Mutations of a minibinder against a response regulator receiver domain

The target was a response regulator receiver domain-containing protein from the Chryseobacterium group, and the sequence used may represent one domain of it.

Target sequence: MAKRILIFDDDEAILDVLQLVLSGVGYDIVVSNTSNQVIKDVTDFLPDLILMDHHIPNIGGLEAVKLLREHDRFRNIPILYVSASNEIKKYKEHSGADDYIKKPFDIEYLEKKIARYLA

Starting minibinder, 86 residues: MDELEKVEEFVERAAEEAKEELKEEDPDIYERFAKDPELQNLFDKAQEYVLKELQEVMGDAETQSDLLAAKNFLRYFLDRIRLRLQ

Folding the sequences together gives this model.
């Protein structure tokens, strides 16, 4: 079965682009443009990996990752934290995410990081 | 030339070079891409996205690596379109 990726980002242009790119290499993709129902979104999709944008509306990326890490069922799902900020390494550490992707990013670099955490 | 204009010109050039590369590598796939309004719109969105992200980081010290990443985003995206159309 294809690996499942849940993307939290409200930029519709990048979501459409990532859906083409990542489904093209065989992943199942679902998107959420808000962080107000993070646990429900993860429960409904059961992803193998999460891309979490720092600026996702409502509670934001930091709090969204913290909620997932506090949840017994979802605390071990790989999470890649996404931001244009030069402080992204600190954001990743504060949230508890497994790694980070600084924007703008190379698509090949993104794919390699995803594959590493889904291996 | 002001920094914003340089980034806009860079992104436009990178997008045209990626399309020229696709056309040279696979003219039949390029024609299908060029005639597909949905794929044209997706490539326009990819251009819009990288321009936005480059403009957001313009004041930072890592501009060279950011420019390369944006260029590779567009090239790699067209490669994924090529694979989808095969």
């Amino acid at each position: 079965m294809a690996k499942r990726i849940l993307i939290f980002d409200d930029d519709e242009a990048i979501l459409d682009v990532l859906q083409l790119v990542l489904s093209g290499v065989g992943y199942d993709i679902v998107v959420s443009n808000t962080s107000n129902q993070v646990i429900k979104d993860v429960t409904d999709f059961l992803p193998d990996l999460i891309l979490m944008d720092h600026h996702i509306p409502n509670i934001g990326g930091l709090e969204a990752v913290k909620l997932l890490r506090e949840h017994d069922r979802f605390r071990n799902i790989p999470i890649l934290y996404v931001s244009a900020s030069n402080e992204i390494k600190k954001y990743k550490e504060h949230s508890g995410a497994d790694d980070y992707i600084k924007k703008p990013f190379d698509i090949e670099y993104l794919e390699k990081k995803i594959a590493r955490y889904l291996a | 030339m002001d920094e914003l204009e340089k980034v806009e010109e860079f992104v436009e050039r990178a997008a045209e070079e990626a399309k020229e590369e696709l056309k040279e590598e696979d003219p039949d796939i390029y024609e299908r891409f060029a005639k597909d309004p949905e794929l044209q719109n997706l490539f326009d969105k990819a251009q819009e996205y990288v321009l936005k992200e480059l403009q957001e980081v313009m004041g930072d010290a890592e501009t060279q690596s950011d420019l390369l990443a944006a260029k590779n985003f567009l090239r790699y995206f067209l490669d994924r379109i090529r694979l989808r159309l095969q």

The site on the target combined a hydrophobic helical face (Ile14, Val17, Leu20 and Val21) with the neighbouring Pro104, Phe105 and Ile107. Around these lay polar residues, including Asp11, Asp16, Asn86, Lys102, Lys103, Asp106 and Glu111. The binder met this surface with its third and fourth helices and the loop between them.

All structures and effects on binding were computed rather than measured. Each mutant was built on the best design so far, called the template, and compared with it.

1. Glu62Arg left predicted affinity about the same. This residue sat in the binder loop between helices 3 and 4, and neither side chain made a lasting contact with the target, which probably explains why reversing the charge mattered so little. Binder Ile81 lost its contact with target Leu20. The starting design remained the template.

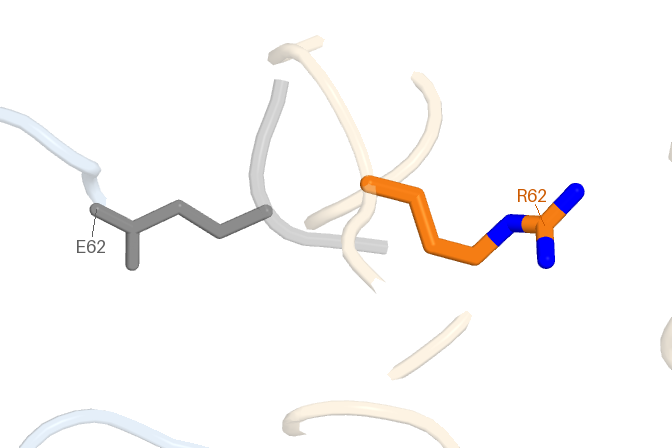
Glu62Arg, with the old binder laid onto the new pose, the old side chain gray and the new one orange; target residues, blue in close-ups, are too distant to appear here. Dashes in these pictures mark polar contacts in a single prediction; the discussion ignores those that don't recur across predictions.

2. Arg84Gln was predicted to be tolerated, with no gain. Near the end of helix 4, glutamine lay against target Leu20 as arginine had and added a hydrogen bond to its backbone, while binder Val57 picked up target Ala84. Either side chain seemed long enough to cover the leucine. The mutation was not kept.

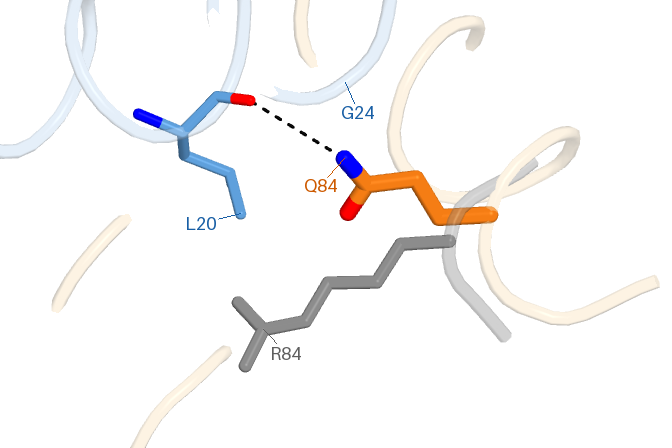
Arg84Gln beside target Leu20 and Gly24.

3. With Leu83Arg, predicted affinity rose. Neither residue at this helix 4 position engaged the target consistently, and binder Ile81 slipped off target Leu20, so the contacts did not explain the gain. A longer-range attraction to the site's acidic residues is one possibility. The mutant became the template.

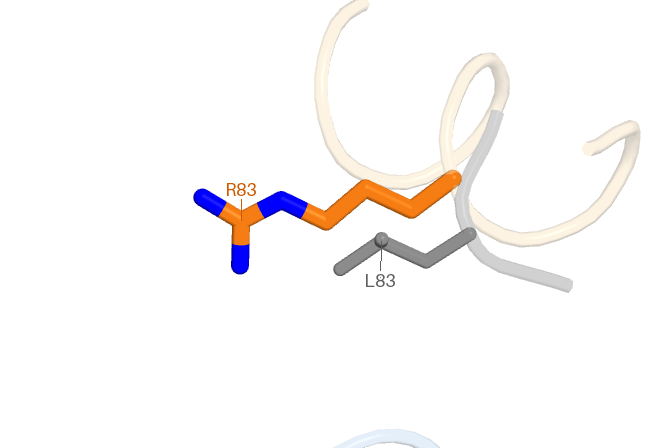
Leu83Arg, with no target residue near enough to be drawn.

4. Phe77Gly was predicted to be severely damaging. The phenylalanine had reached from helix 4 to target Val17, Leu20, Val21 and Ile107, and without it the binder could not be placed reliably. Glycine probably left this hydrophobic patch uncovered, and its flexible backbone may also have weakened the helix. The template was unchanged.

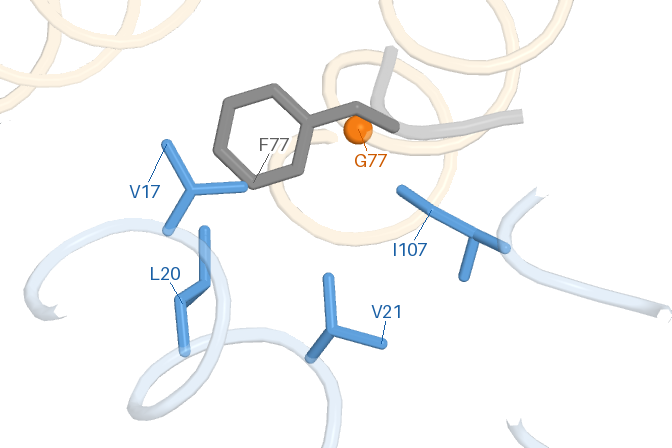
Phe77Gly with target Val17, Leu20, Val21 and Ile107.

5. Phe77Leu was expected to enhance affinity. Of the ring's target partners, leucine retained only Val17. Binder Ile81 regained target Leu20, whereas binder Lys45 stopped touching target Asp16 and binder Tyr49 lost target Lys103 and Phe105. Taken with the glycine result, this suggested that position 77 needed a hydrophobic side chain but that a smaller one fitted better, despite touching less of the target. Leu77 was carried forward.

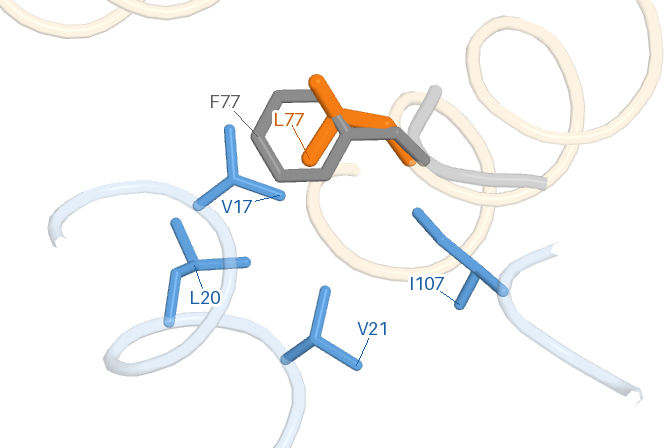
Phe77Leu with target Val17, Leu20, Val21 and Ile107.

6. Val57Ala/Ala70Glu made predicted affinity fall sharply. Shortening residue 57 in helix 3 removed its contact with target Ala84, while Glu70 in helix 4 met target Pro104 as alanine had. Binder Glu53 and Leu54 both lost that proline, and binder Tyr49 lost target Asp11. A larger, charged residue may have crowded the proline, but this mutant alone could not separate the two mutations. Neither was kept.

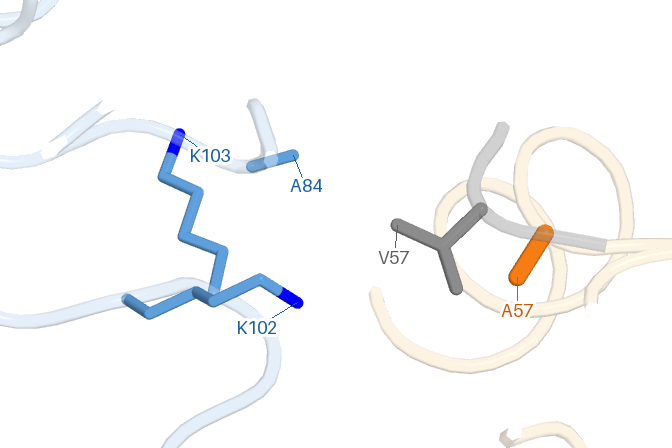
Val57Ala with target Ala84, Lys102 and Lys103.

7. Arg80Asn was expected to reduce affinity. From helix 4, arginine had rested on target Val21 and formed a salt bridge with target Glu111. The short, neutral asparagine preserved only the valine contact, making the missing charge pair a likely cause. Binder Tyr76 and Ile81 also lost their packing against target Asp106 and Leu20, respectively. Arg80 stayed.

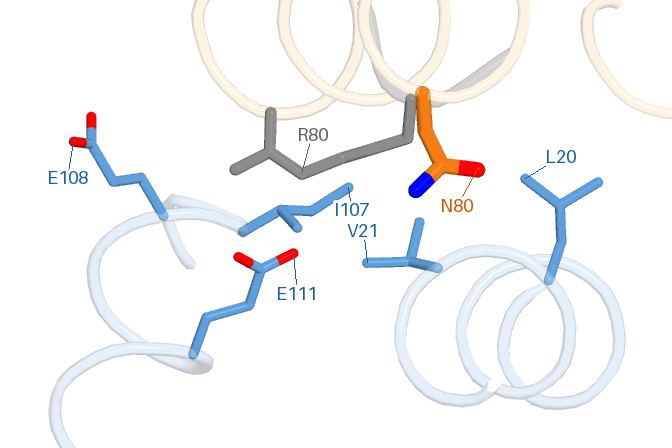
Arg80Asn among target Leu20, Val21, Ile107, Glu108 and Glu111.

8. For Lys45Leu/Arg80Pro, predicted affinity fell steeply. Leu45 in helix 3 touched target Ala13, as lysine had. Pro80 lay against target Leu20 and Val21 but offered no charge to target Glu111. Proline also lacks the backbone hydrogen bond donor that a helix relies on, so it was the more obvious suspect, although its effect was not isolated. The pair was discarded.

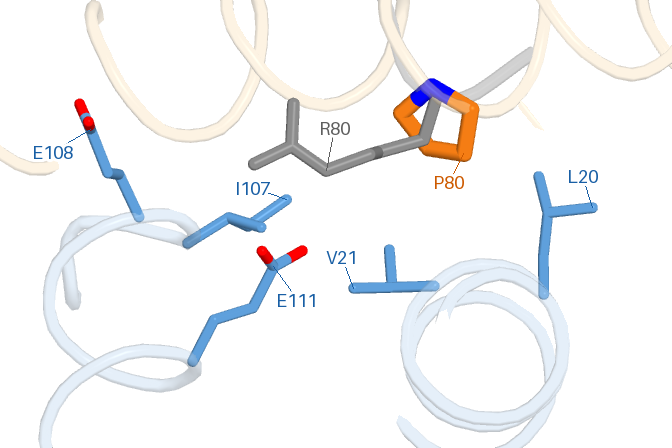
Arg80Pro among target Leu20, Val21, Ile107, Glu108 and Glu111.

9. Lys45Leu/Glu53Met was predicted to be damaging. Leu45 again preserved the contact with target Ala13. Further along helix 3, methionine covered target Lys103 and Pro104 as glutamate had, but could not form the salt bridge to Lys103. That loss was a plausible cause, though Lys45Leu, present in the previous mutant too, could have contributed both times. The template stood.

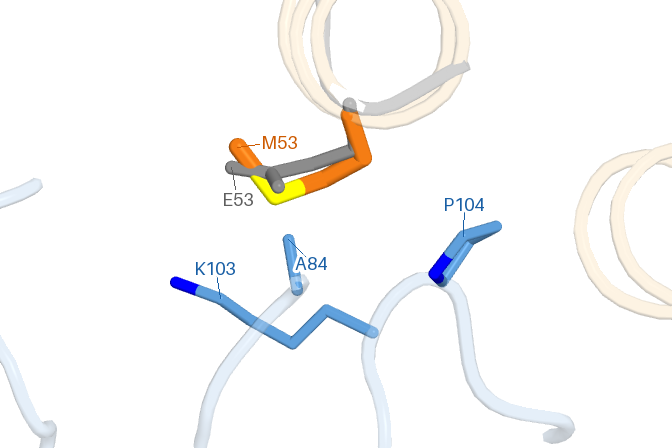
Glu53Met next to target Ala84, Lys103 and Pro104.

10. Tyr49Trp was predicted to be advantageous. The tyrosine in helix 3 had contacted target Asp11 and Ile14. Tryptophan held these and extended to target Lys103, Pro104 and Phe105. Its larger ring system appeared to bridge the target's helical face and the adjacent loop, recovering packing that had been lost with Phe77Leu. Trp49 entered the template.

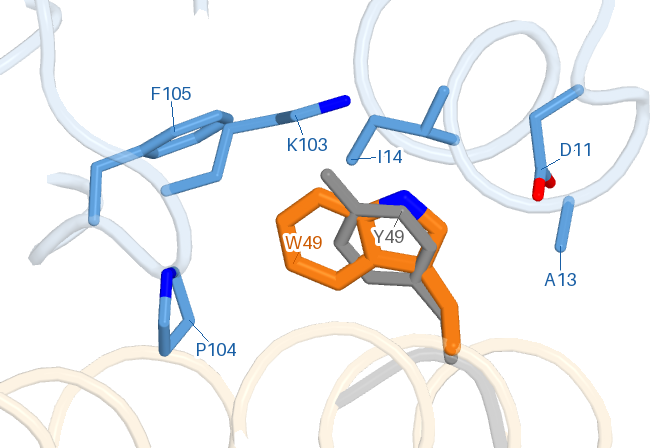
Tyr49Trp with target Asp11, Ala13, Ile14, Lys103, Pro104 and Phe105.

11. Leu42Ile/Glu53Asp was expected to reduce affinity greatly. In helix 3, Ile42 kept target Val17 but lost target Asp16, while Asp53 retained the glutamate's contacts, including the salt bridge to target Lys103. Binder Asn72 lost its hydrogen bond to target Asp106. These modest changes did not fully explain so large a fall. Both new residues favor helices less than those they replaced, but neither could be blamed individually, and both were dropped.

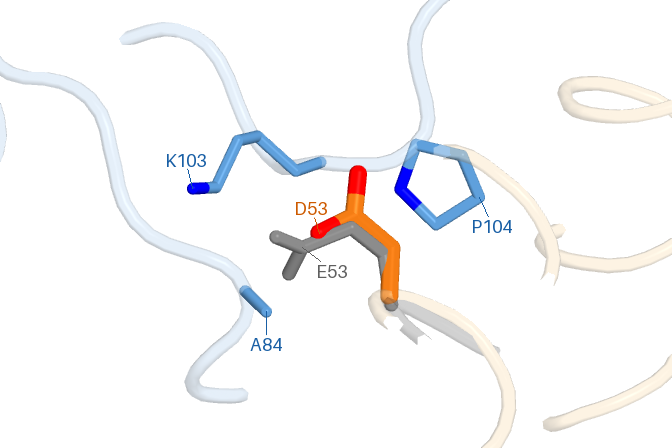
Glu53Asp next to target Ala84, Lys103 and Pro104.

12. After Asp60Gln, predicted affinity was essentially unchanged. The aspartate in the binder's loop had already touched target Asn86 and hydrogen bonded to it. Glutamine did the same and also bonded to that residue's backbone. At the rim of an interface, competition from water may leave such an addition worth little. Asp60 was retained.

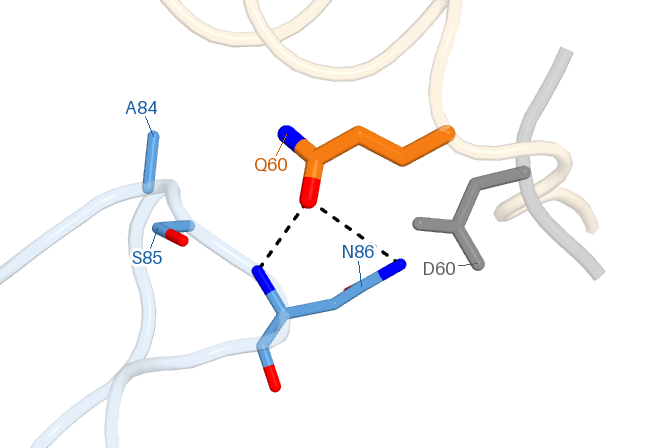
Asp60Gln beside target Ala84, Ser85 and Asn86.

13. Ala46Gly was predicted to be tolerated. Both residues at this helix 3 position only grazed target Val17. Binder Leu42 gained target Leu20, and binder Lys45 formed a salt bridge with target Asp16. Against this, binder Ala70 and Ile81 lost target Pro104 and Leu20, respectively, and binder Glu53 approached the similarly charged target Asp11. These shifts may have cancelled out, and the mutation was not adopted.

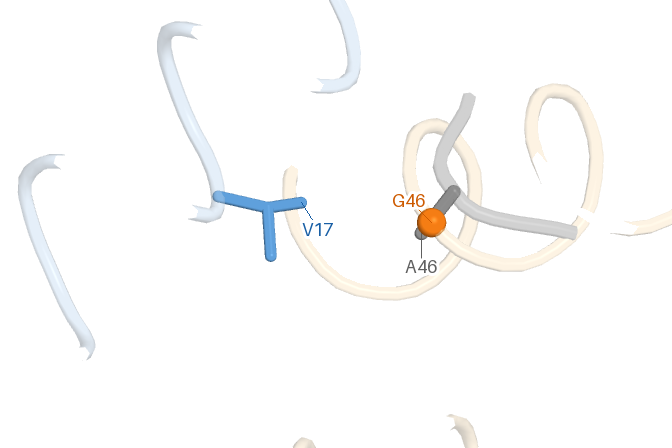
Ala46Gly opposite target Val17.

14. Glu3Leu/Lys52Arg made no appreciable difference to predicted affinity. Residue 3 in helix 1 had no stable target contact before or after. In helix 3, Arg52 reproduced the lysine's salt bridge with target Asp11, suggesting that either positive side chain could serve. Binder Glu53 again moved near that aspartate. The template did not change.

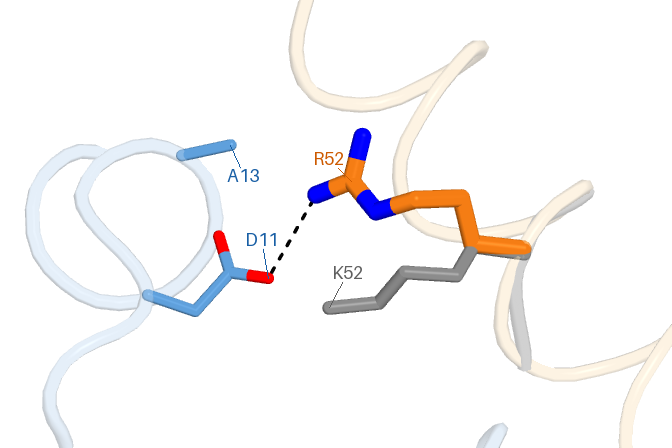
Lys52Arg with target Asp11 and Ala13.

15. With Arg84Ala, predicted affinity fell. Alanine no longer reached target Leu20, and binder Ile81 also came away from it. Since glutamine had been tolerated here on an earlier template, the position probably depended more on side chain length than on positive charge. The methylene groups of a long polar residue can supply useful hydrophobic packing. Arg84 remained in place.

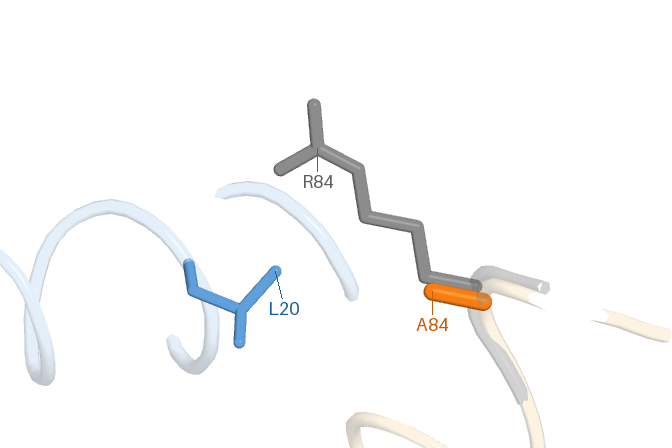
Arg84Ala near target Leu20.

16. Lys52Arg/Tyr76Gln was expected to enhance affinity. Arg52 maintained the salt bridge with target Asp11. In helix 4, tyrosine had lain across target Asp106, Ile107 and Glu108; glutamine still touched Ile107 and Glu108, and added hydrogen bonds to their backbone and to Asp106. Binder Leu42, Glu53 and Asn72 lost packing against target Val17, Pro104 and Asp106, respectively, and Glu53 drew near target Asp11. Because the earlier mutant containing Lys52Arg had been neutral, the glutamine's hydrogen bonds were the likelier source of the gain, though Tyr76Gln was never tried alone. Both mutations joined the template.

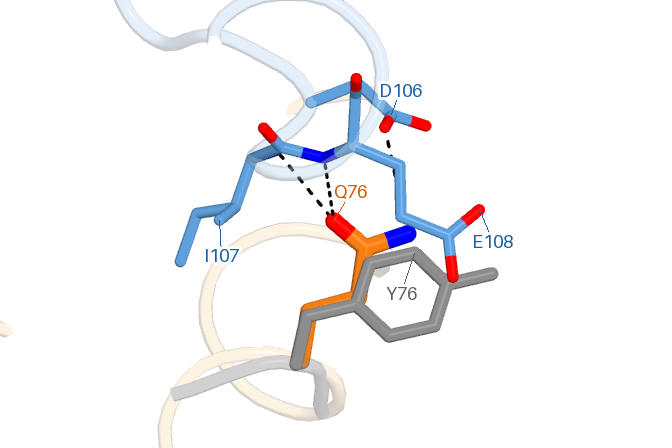
Tyr76Gln with target Asp106, Ile107 and Glu108.

17. Lys6Arg left predicted affinity level. This exchange in helix 1 conserved the charge, and neither residue held a contact with the target, so the interface had little apparent reason to respond. It was not carried forward.

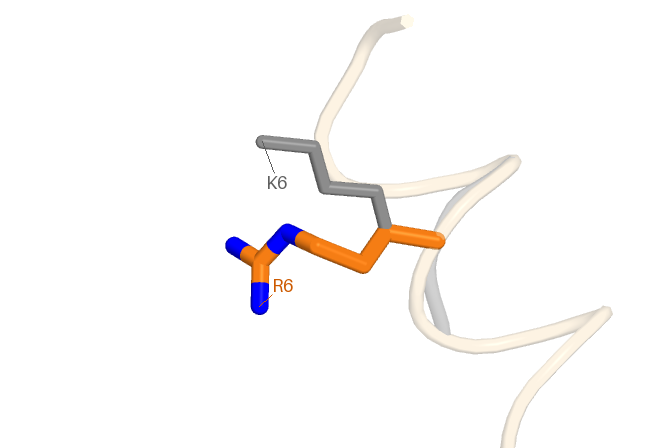
Lys6Arg, with no target residue close enough to be shown.

18. Val57Ala on its own was predicted to be tolerated. Valine had rested against target Ala84, whereas alanine only brushed target Ala84 and Lys102, and binder Lys45 lost target Ala13. The lack of a penalty pointed to Ala70Glu, alone or in combination, as the cause of the sharp fall in mutant 6, although the template had changed in between. Val57 was kept.

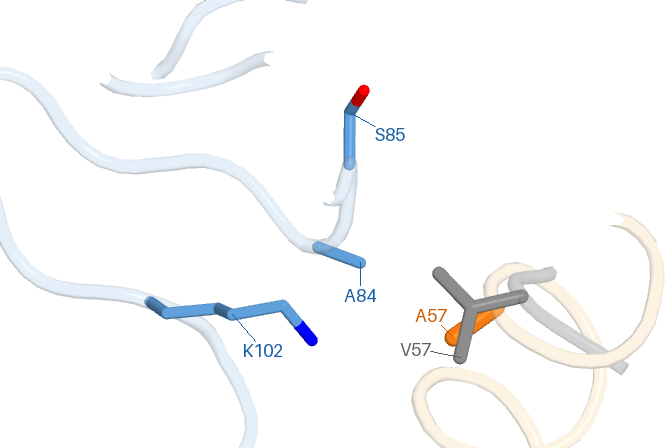
Val57Ala with target Ala84, Ser85 and Lys102.

The best design was mutant 16, which carried Tyr49Trp/Lys52Arg/Tyr76Gln/Phe77Leu/Leu83Arg. Its predicted affinity was far above that of the starting design, and its interface was modelled with confidence.

Final sequence: MDELEKVEEFVERAAEEAKEELKEEDPDIYERFAKDPELQNLFDKAQEWVLRELQEVMGDAETQSDLLAAKNFLRQLLDRIRRRLQ

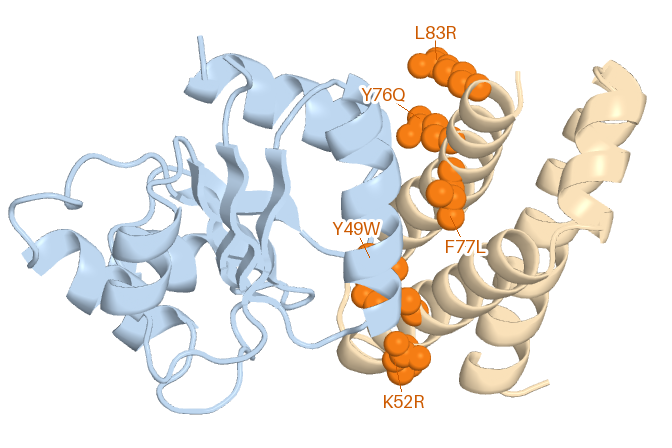
The whole final complex, with the target pale blue, the binder pale orange and the side chains that differ from the start shown as orange spheres.

Overall, the predictions favored a binder with a well-fitted hydrophobic centre. Tryptophan at binder position 49 spanned target Ile14 and the loop from Lys103 to Phe105, while position 77, over target Val17, did better with leucine than with phenylalanine. Binder Phe73 covered target Ile14, Val17, Phe105 and Ile107, but its contribution was not tested.

Around that centre, the favored binder had arginine at 80 opposite target Glu111, lysine or arginine at 52 opposite target Asp11, and a long side chain at 84 over target Leu20. Paired mutations gave less direct support for glutamine at 76, bonding to the target segment from Asp106 to Glu108, and for glutamate at 53 opposite target Lys103. Arginine at binder position 83 helped for reasons the contacts did not reveal, and positions 46, 57, 60 and 62 accepted the single mutations tried.

The predictions argued against glycine at binder position 77 and against shortening residue 80 to asparagine or residue 84 to alanine. Proline at 80 and glutamate at 70, beside target Pro104, were probably harmful too. Leucine at 45, isoleucine at 42, and methionine or aspartate at 53 also deserve caution, having appeared only in pairs whose predicted affinity fell.